Client: My target is a Halobacterial output domain-containing protein: MTDDSEAPADTFGVSIGVDDDALRFLVHVPSNLTAPWDDRDAFQRLVEEAVWERLDRERTLGAVGRVADAGERVELGTVTLTPDGTVVDHDLSLPET

My starting antibody Fv, numbered sequentially along each chain, is: VH: QVQLQESGPGLVKPSETLSLTCTVSGFDVLMETWHWVRQAPGKGLEWLGVINFLRKPTYNTPFTSRLTISVDTSKNQFSLKLSSVTAADTAVYYCARLFNKALDHWGQGTLVTVSS VL: EIVLTQSPDFQSVTPKEKVTITCRASQSIGTKLHWYQQKPDQSPKLLIKHASTLESGIPSRFSGSGSGTDFTLTINSLEAEDAATYYCQQYLNKRYTFGQGTKLEIK

Predicted structure:
Amino acid sequence: MTDDSEAPADTFGVSIGVDDDALRFLVHVPSNLTAPWDDRDAFQRLVEEAVWERLDRERTLGAVGRVADAGERVELGTVTLTPDGTVVDHDLSLPET
Amino acid sequence: QVQLQESGPGLVKPSETLSLTCTVSGFDVLMETWHWVRQAPGKGLEWLGVINFLRKPTYNTPFTSRLTISVDTSKNQFSLKLSSVTAADTAVYYCARLFNKALDHWGQGTLVTVSS
Amino acid sequence: EIVLTQSPDFQSVTPKEKVTITCRASQSIGTKLHWYQQKPDQSPKLLIKHASTLESGIPSRFSGSGSGTDFTLTINSLEAEDAATYYCQQYLNKRYTFGQGTKLEIK
Repeated sequence: MTDDSEAPADTFGVSIGVDDDALRFLVHVPSNLTAPWDDRDAFQRLVEEAVWERLDRERTLGAVGRVADAGERVELGTVTLTPDGTVVDHDLSLPET
Repeated sequence: QVQLQESGPGLVKPSETLSLTCTVSGFDVLMETWHWVRQAPGKGLEWLGVINFLRKPTYNTPFTSRLTISVDTSKNQFSLKLSSVTAADTAVYYCARLFNKALDHWGQGTLVTVSS
Repeated sequence: EIVLTQSPDFQSVTPKEKVTITCRASQSIGTKLHWYQQKPDQSPKLLIKHASTLESGIPSRFSGSGSGTDFTLTINSLEAEDAATYYCQQYLNKRYTFGQGTKLEIK
């Protein structure tokens, strides 16, 4: 009957990197972006916002600190979003099972 | 867009507790390592202490009995409390971020005067 | 426990000259030393990392050298804006202590 056109979206991998002095929010960019992103820093911010809207920030970062040492990273999952910040899908989990 | 800003009372009475807050923008306070440094008028820089991303503090030896550094996650802030102050604690107080073992971002500093 | 001693405490300098400031550690710290610049009424600014690595955005007239206990900051062709106090800082064993400072003034 009707066919809704979806805005193009891209799926980003998300992990927390551990170094000696800091934790780093890491966005893993797909090799081919399908949506019209303005610049590479735009999806970094939007992905981080999407993750912290869905995972408890303090609990997640505390768990990362317990499970990983400097030089390691902890996978959090994926987020799929459009350039306007609409989250189309996500598959996120706390680092401890 | 990165900014660190110290705030708190500019005047503290002797024997009371000096309390300062550093408000952080552009960084996540839970993901970084944070320092307090002070400078008495006409004097050099003096390192006070550090708190890491696991909220574990380390204090410079002269301050271990008087100094507390803590993090407030809800406000993206970290703080300093220095108890039992004297005139010798009059200084400009700076907050700073540690990155690659160096203090690469500093607040503008706030003067705290200890006087009756 | 590590004490950093800078030399000189104060120096009055002429523009375009080469200026050398030293920092001596009371024990070997390898290359675990930074240099900071503090202009009057300003916050300190990171200048040199790890004894010799120039921080991004710092003019190339600044350089650092040394290892062990003896470290040098060099300003090659001083400019008027370089009037400031310079501090070395060691970071061995997660302790972050400063030297006493070297104040440069322009003649």

Consultant: Every structure and outcome here is a computed prediction, not a laboratory measurement.

Client: Does the variant with phenylalanine in place of heavy-chain Met31 and valine in place of Thr33 improve binding?

Consultant: No, a large regression is predicted. Heavy-chain Met31 lies against target Leu23, Arg24, Phe25 and Leu61, pairing backbones with Leu23, while heavy-chain Thr33 hydrogen-bonds to target Asp21. The variant has no reliable bound arrangement. A rigid ring may fit poorly, and valine lacks threonine's hydroxyl.

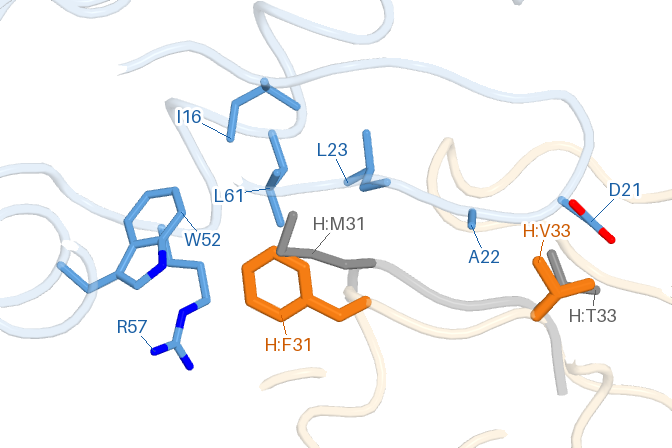
Heavy-chain Phe31 and Val33 near target Asp21, Leu23 and Leu61, with old side chains gray, new ones orange and target residues blue. Throughout, dashed lines are the polar contacts of just the one model drawn; the text goes by what most predictions agree on, which may be fewer bonds.

Client: Can I order valine in place of heavy-chain Met31 and arginine in place of Asn100 without losing binding?

Consultant: No, predicted binding drops sharply, and the antibody's placement becomes uncertain. Short, branched valine may not reach methionine's hydrophobic patch. Heavy-chain Asn100 only grazes target Asp21, though its mutation could also contribute.

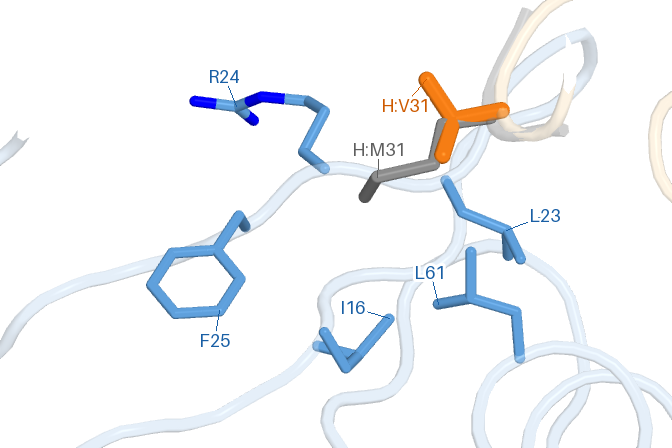
Valine in place of heavy-chain Met31, near target Leu23, Phe25 and Leu61.

Client: Claim: alanine in place of both heavy-chain Thr33 and Phe99 beats the running best. Agree or disagree?

Consultant: Disagree; it is predicted to bind far worse, without a dependable pose. Alanine supplies neither threonine's hydroxyl for target Asp21 nor the ring resting on target Arg24. Either loss could matter.

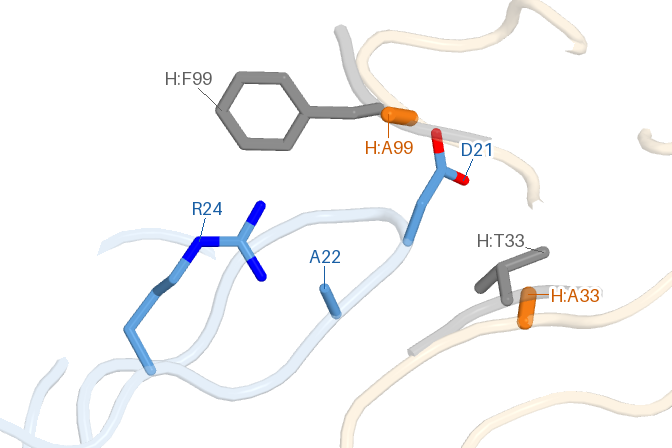
Alanines at heavy-chain 33 and 99, near target Asp21, Ala22 and Arg24.

Client: What's the verdict on aspartate in place of heavy-chain Asn52 and arginine in place of Lys101?

Consultant: Indifferent: no real change is predicted. Neither residue at heavy-chain 52 steadily touches the target. Arginine preserves lysine's positive charge, salt bridge and backbone hydrogen bond to target Asp21, adding contact with Asp20. The starting design remains the running best.

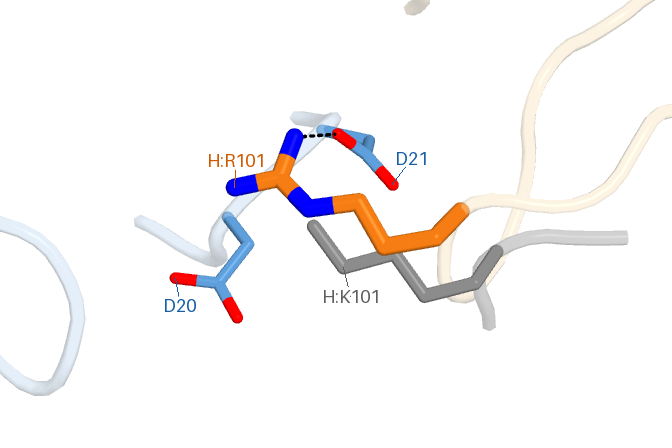
Arginine in place of heavy-chain Lys101, near target Asp20 and Asp21.

Client: Is glycine in place of heavy-chain Phe99, with arginine in place of Lys101, an improvement?

Consultant: No; modelled binding is neither better nor worse. Glycine gives up the contact with target Arg24, and arginine hydrogen-bonds to target Asp21 without the salt bridge. Heavy-chain Phe53 gains contact with target Val18. The ring at heavy-chain 99 seems dispensable here.

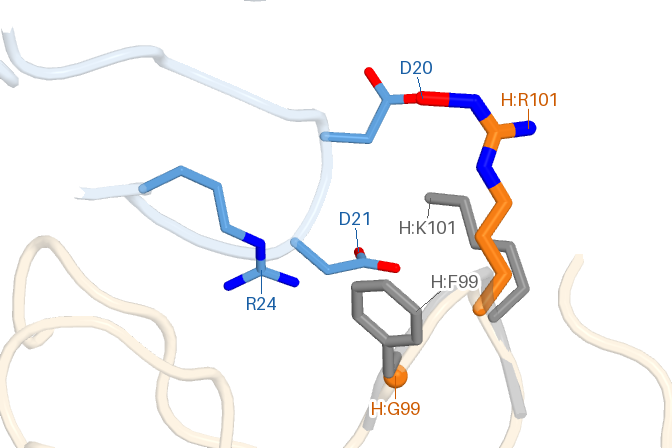
Heavy-chain Gly99 and Arg101, near target Asp20, Asp21 and Arg24.

Client: Can I safely order threonine in place of heavy-chain Leu30 and aspartate in place of Asn100?

Consultant: No, binding is expected to fall steeply, and no convincing pose emerges. Leucine nestles against target Arg57, Glu58 and Leu61. Threonine may cover that helix less well, while the new aspartate could repel target Asp21.

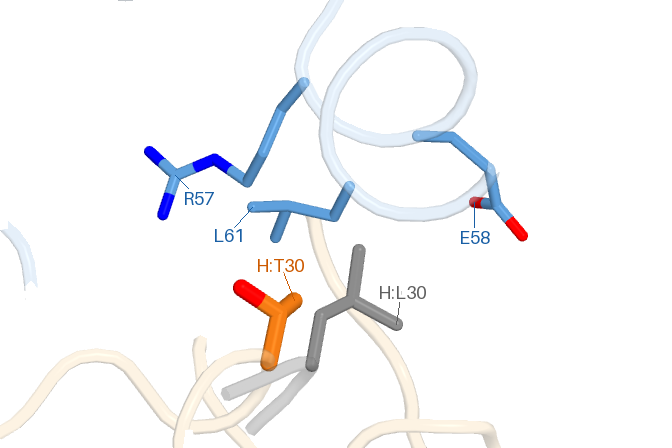
Threonine in place of heavy-chain Leu30, near target Arg57, Glu58 and Leu61.

Client: Claim: tyrosine in place of heavy-chain Leu30 and aspartate in place of Arg97 make a better binder. Agree?

Consultant: Disagree; predicted binding is far worse. Heavy-chain Arg97 sits near target Arg24, so reversing its charge looks attractive, yet the variant cannot be placed reliably. Tyrosine may crowd the target helix, or the original arginine may support the antibody's loops.

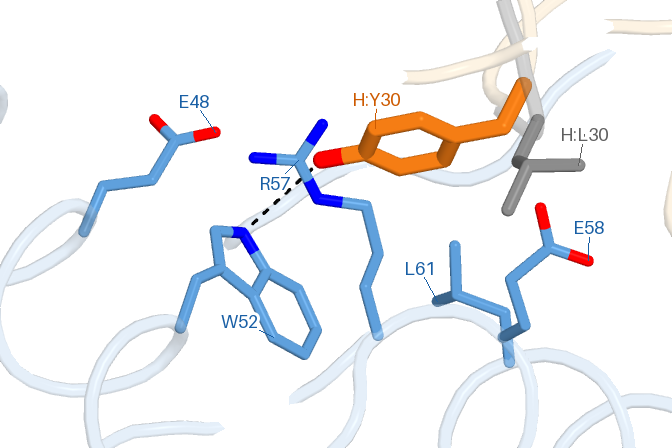
Tyrosine in place of heavy-chain Leu30, near target Trp52, Arg57, Glu58 and Leu61.

Client: What's the verdict on glutamate in place of heavy-chain Asp28 and phenylalanine in place of Leu54?

Consultant: Unfavorable: weaker predicted binding. The original aspartate forms a salt bridge with target Arg57, and the leucine rests on target Gly65. Extra length or bulk might disturb these fits, but the variant's pose is too uncertain to tell.

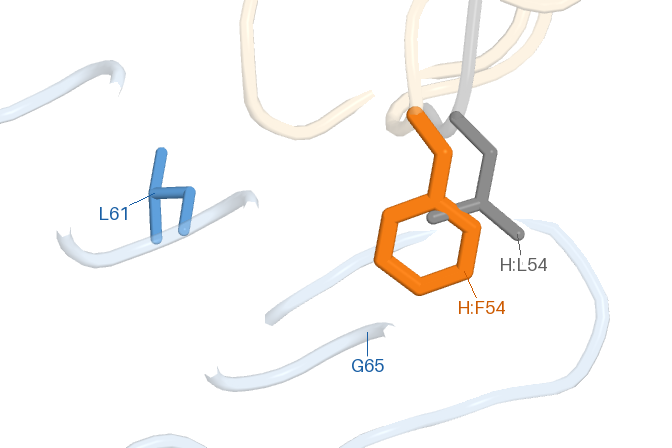
Phenylalanine in place of heavy-chain Leu54, near target Leu61 and Gly65.

Client: Does arginine in place of both heavy-chain Leu54 and Lys101 improve binding?

Consultant: Yes, a large improvement is predicted. Heavy-chain Arg54 still touches target Gly65 and adds hydrogen bonds to the backbone of Gly65 and Ala68, which leucine's side chain cannot make. Heavy-chain Arg101 forms a salt bridge with target Asp20, and heavy-chain Phe53 reaches target Val18. Earlier variants carrying Arg101 hold level, hinting at a role for Arg54, but neither mutation is tested alone. Both enter the running best.

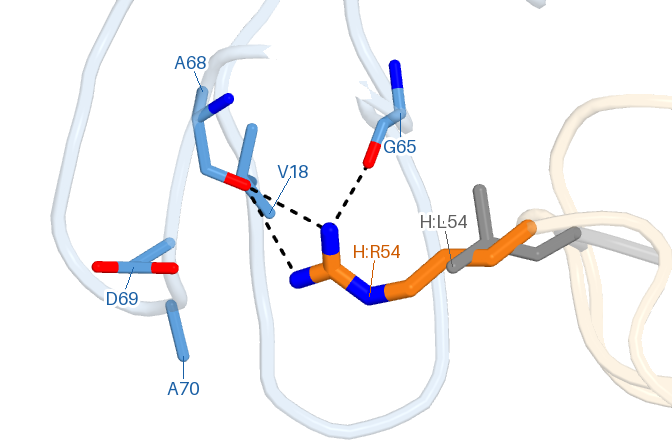
Arginine in place of heavy-chain Leu54, near target Val18, Gly65 and Ala68.

Client: Can I order glutamine in place of heavy-chain Leu30 and arginine in place of Asn100 without worry?

Consultant: No, binding is expected to drop below the running best. Glutamine hydrogen-bonds to the backbone of target Glu58 but loses leucine's contact with Arg57, while the new arginine only brushes target Asp21. Nonpolar coverage of this helix may be worth more than a hydrogen bond.

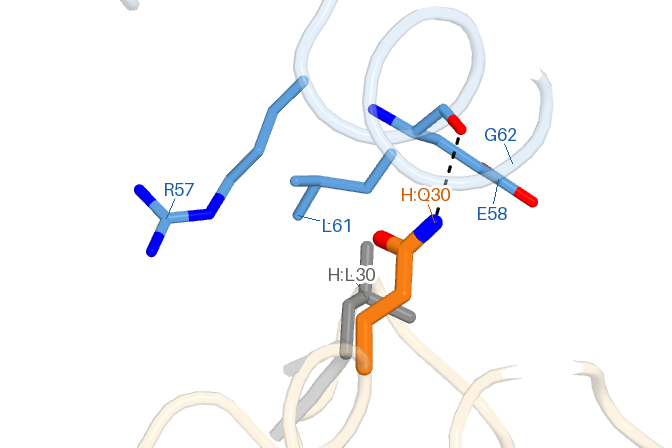
Glutamine in place of heavy-chain Leu30, near target Arg57, Glu58 and Leu61.

Client: Claim: tyrosine in place of heavy-chain Arg54 and glycine in place of Phe99 beat the running best. Agree?

Consultant: Disagree; modelled binding is worse. Tyrosine hydrogen-bonds to the target backbone at Ala22 instead of Gly65 and Ala68. Heavy-chain Phe53 shifts from target Val18, Asp21 and Ala22 toward Glu58 and Leu61. That rearrangement may be costly, although glycine could also loosen its own loop.

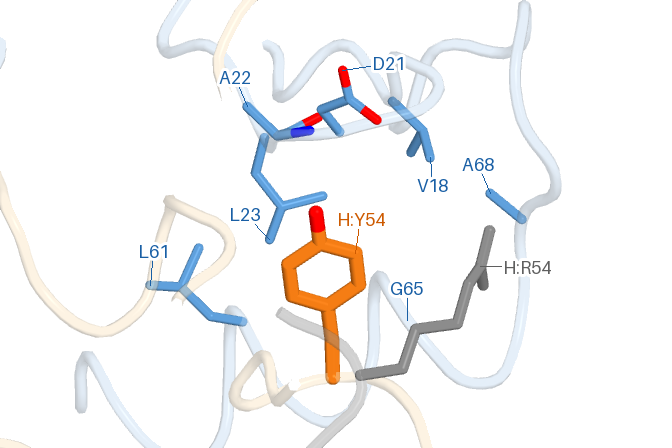
Tyrosine in place of heavy-chain Arg54, near target Ala22, Leu23 and Gly65.

Client: What's the verdict on isoleucine in place of heavy-chain Met31 and histidine in place of Asn100?

Consultant: Unfavorable: much weaker predicted binding, with no trustworthy pose. Isoleucine is hydrophobic too, so the patch around target Leu23 and Phe25 may need methionine's flexible, unbranched shape. Histidine's share cannot be separated.

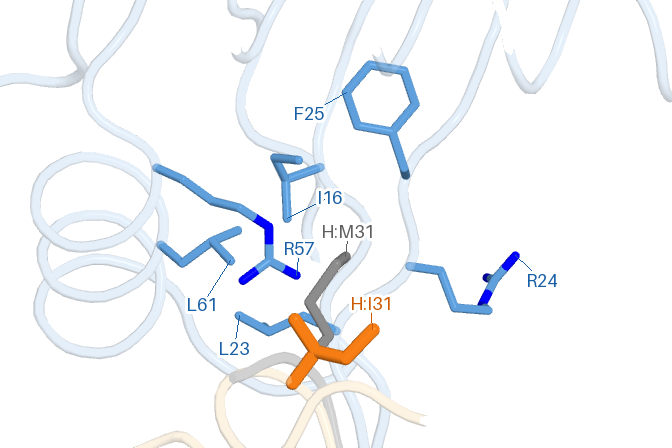
Isoleucine in place of heavy-chain Met31, near target Leu23, Phe25 and Leu61.

Client: Is aspartate in place of heavy-chain Asn52, with arginine in place of Lys56, an improvement?

Consultant: Yes, predicted binding improves. Neither position holds a steady target contact before or after, so the contacts do not explain the gain. Both mutations join the running best.

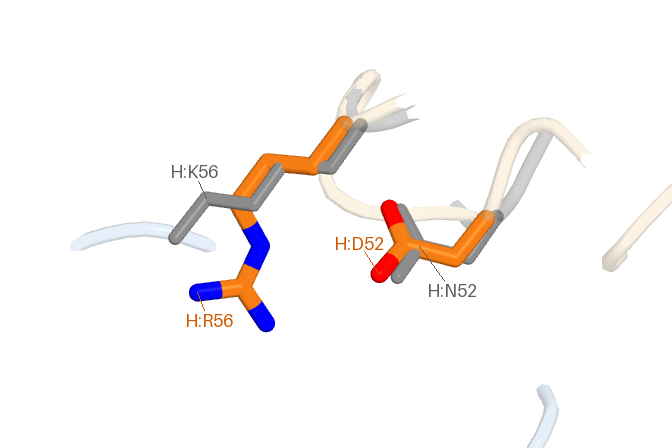
Heavy-chain Asp52 and Arg56, with no target residue close enough to draw.

Client: Can I safely order leucine in place of heavy-chain Met31 and histidine in place of Thr33?

Consultant: No, computed binding falls sharply, leaving the pose unresolved. Leucine's branch may fit poorly against target Leu23 and Phe25, and bulky histidine may disrupt the hydrogen bonds to target Asp21.

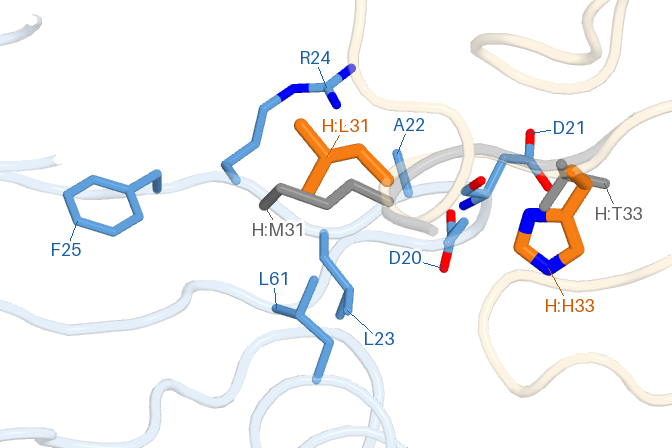
Heavy-chain Leu31 and His33, laid onto the earlier design's pose, near target Asp21, Leu23 and Phe25.

Client: Claim: glycine in place of heavy-chain Arg55 and lysine in place of Arg101 make a better binder. Agree?

Consultant: Disagree; it is predicted to bind worse. Glycine loses a hydrogen bond to the backbone of target Glu58, and lysine keeps the salt bridge with target Asp21 but not Asp20. Heavy-chain Arg54 also stops resting on target Gly65, and heavy-chain Asn100 loses its backbone hydrogen bond to target Asp21. Either mutation could be responsible.

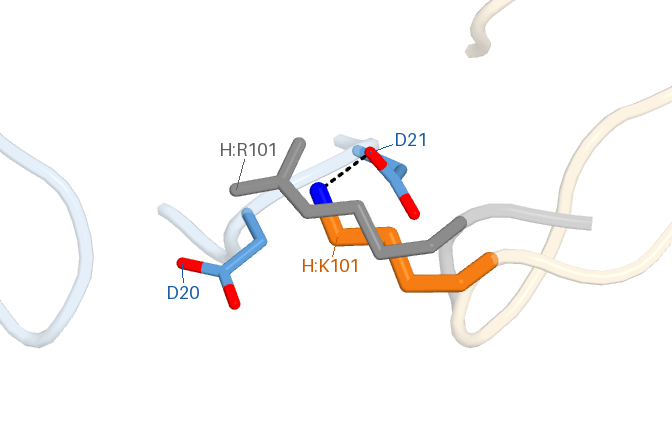
Lysine in place of heavy-chain Arg101, near target Asp20 and Asp21.

Client: Which design comes out best overall?

Consultant: The one with heavy-chain Asp52, Arg54, Arg56 and Arg101, and no light-chain mutations. It has a confidently modelled interface and far better predicted binding than the start: VH: QVQLQESGPGLVKPSETLSLTCTVSGFDVLMETWHWVRQAPGKGLEWLGVIDFRRRPTYNTPFTSRLTISVDTSKNQFSLKLSSVTAADTAVYYCARLFNRALDHWGQGTLVTVSS VL: EIVLTQSPDFQSVTPKEKVTITCRASQSIGTKLHWYQQKPDQSPKLLIKHASTLESGIPSRFSGSGSGTDFTLTINSLEAEDAATYYCQQYLNKRYTFGQGTKLEIK

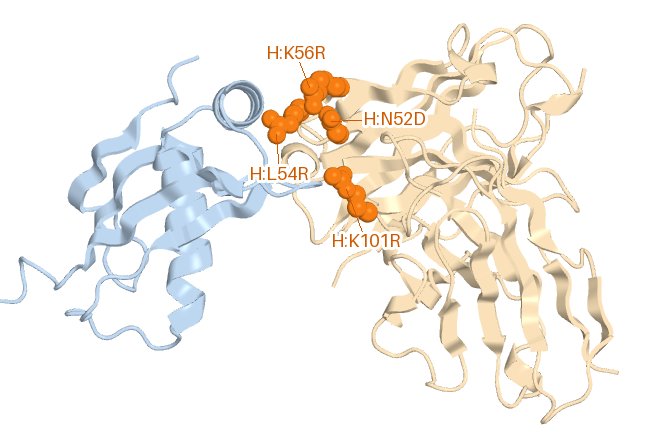
The final complex, target pale blue and binder pale orange, with side chains that differ from the start as orange spheres.

Client: What does this target want from a binder?

Consultant: The predictions favor hydrophobic contacts surrounded by polar ones. Heavy-chain Leu30, Met31 and Phe53 cover the target's helix and strand around Leu61 and Leu23, and small, polar heavy-chain Thr33 hydrogen-bonds to target Asp21. Acidic heavy-chain Asp28 and Glu32 pair with target Arg57 and Arg24. Arginine appears to suit heavy-chain 54 and 55, reaching target backbone, and heavy-chain 101, facing acidic target Asp20 and Asp21. Heavy-chain Asp52 and Arg56 are favored together, for unclear reasons.

The predictions discourage replacing heavy-chain Leu30, Met31 or Thr33, even with similar residues, or putting aromatic rings at heavy-chain 54. Because the mutations all come in pairs, these single-position preferences remain inferences.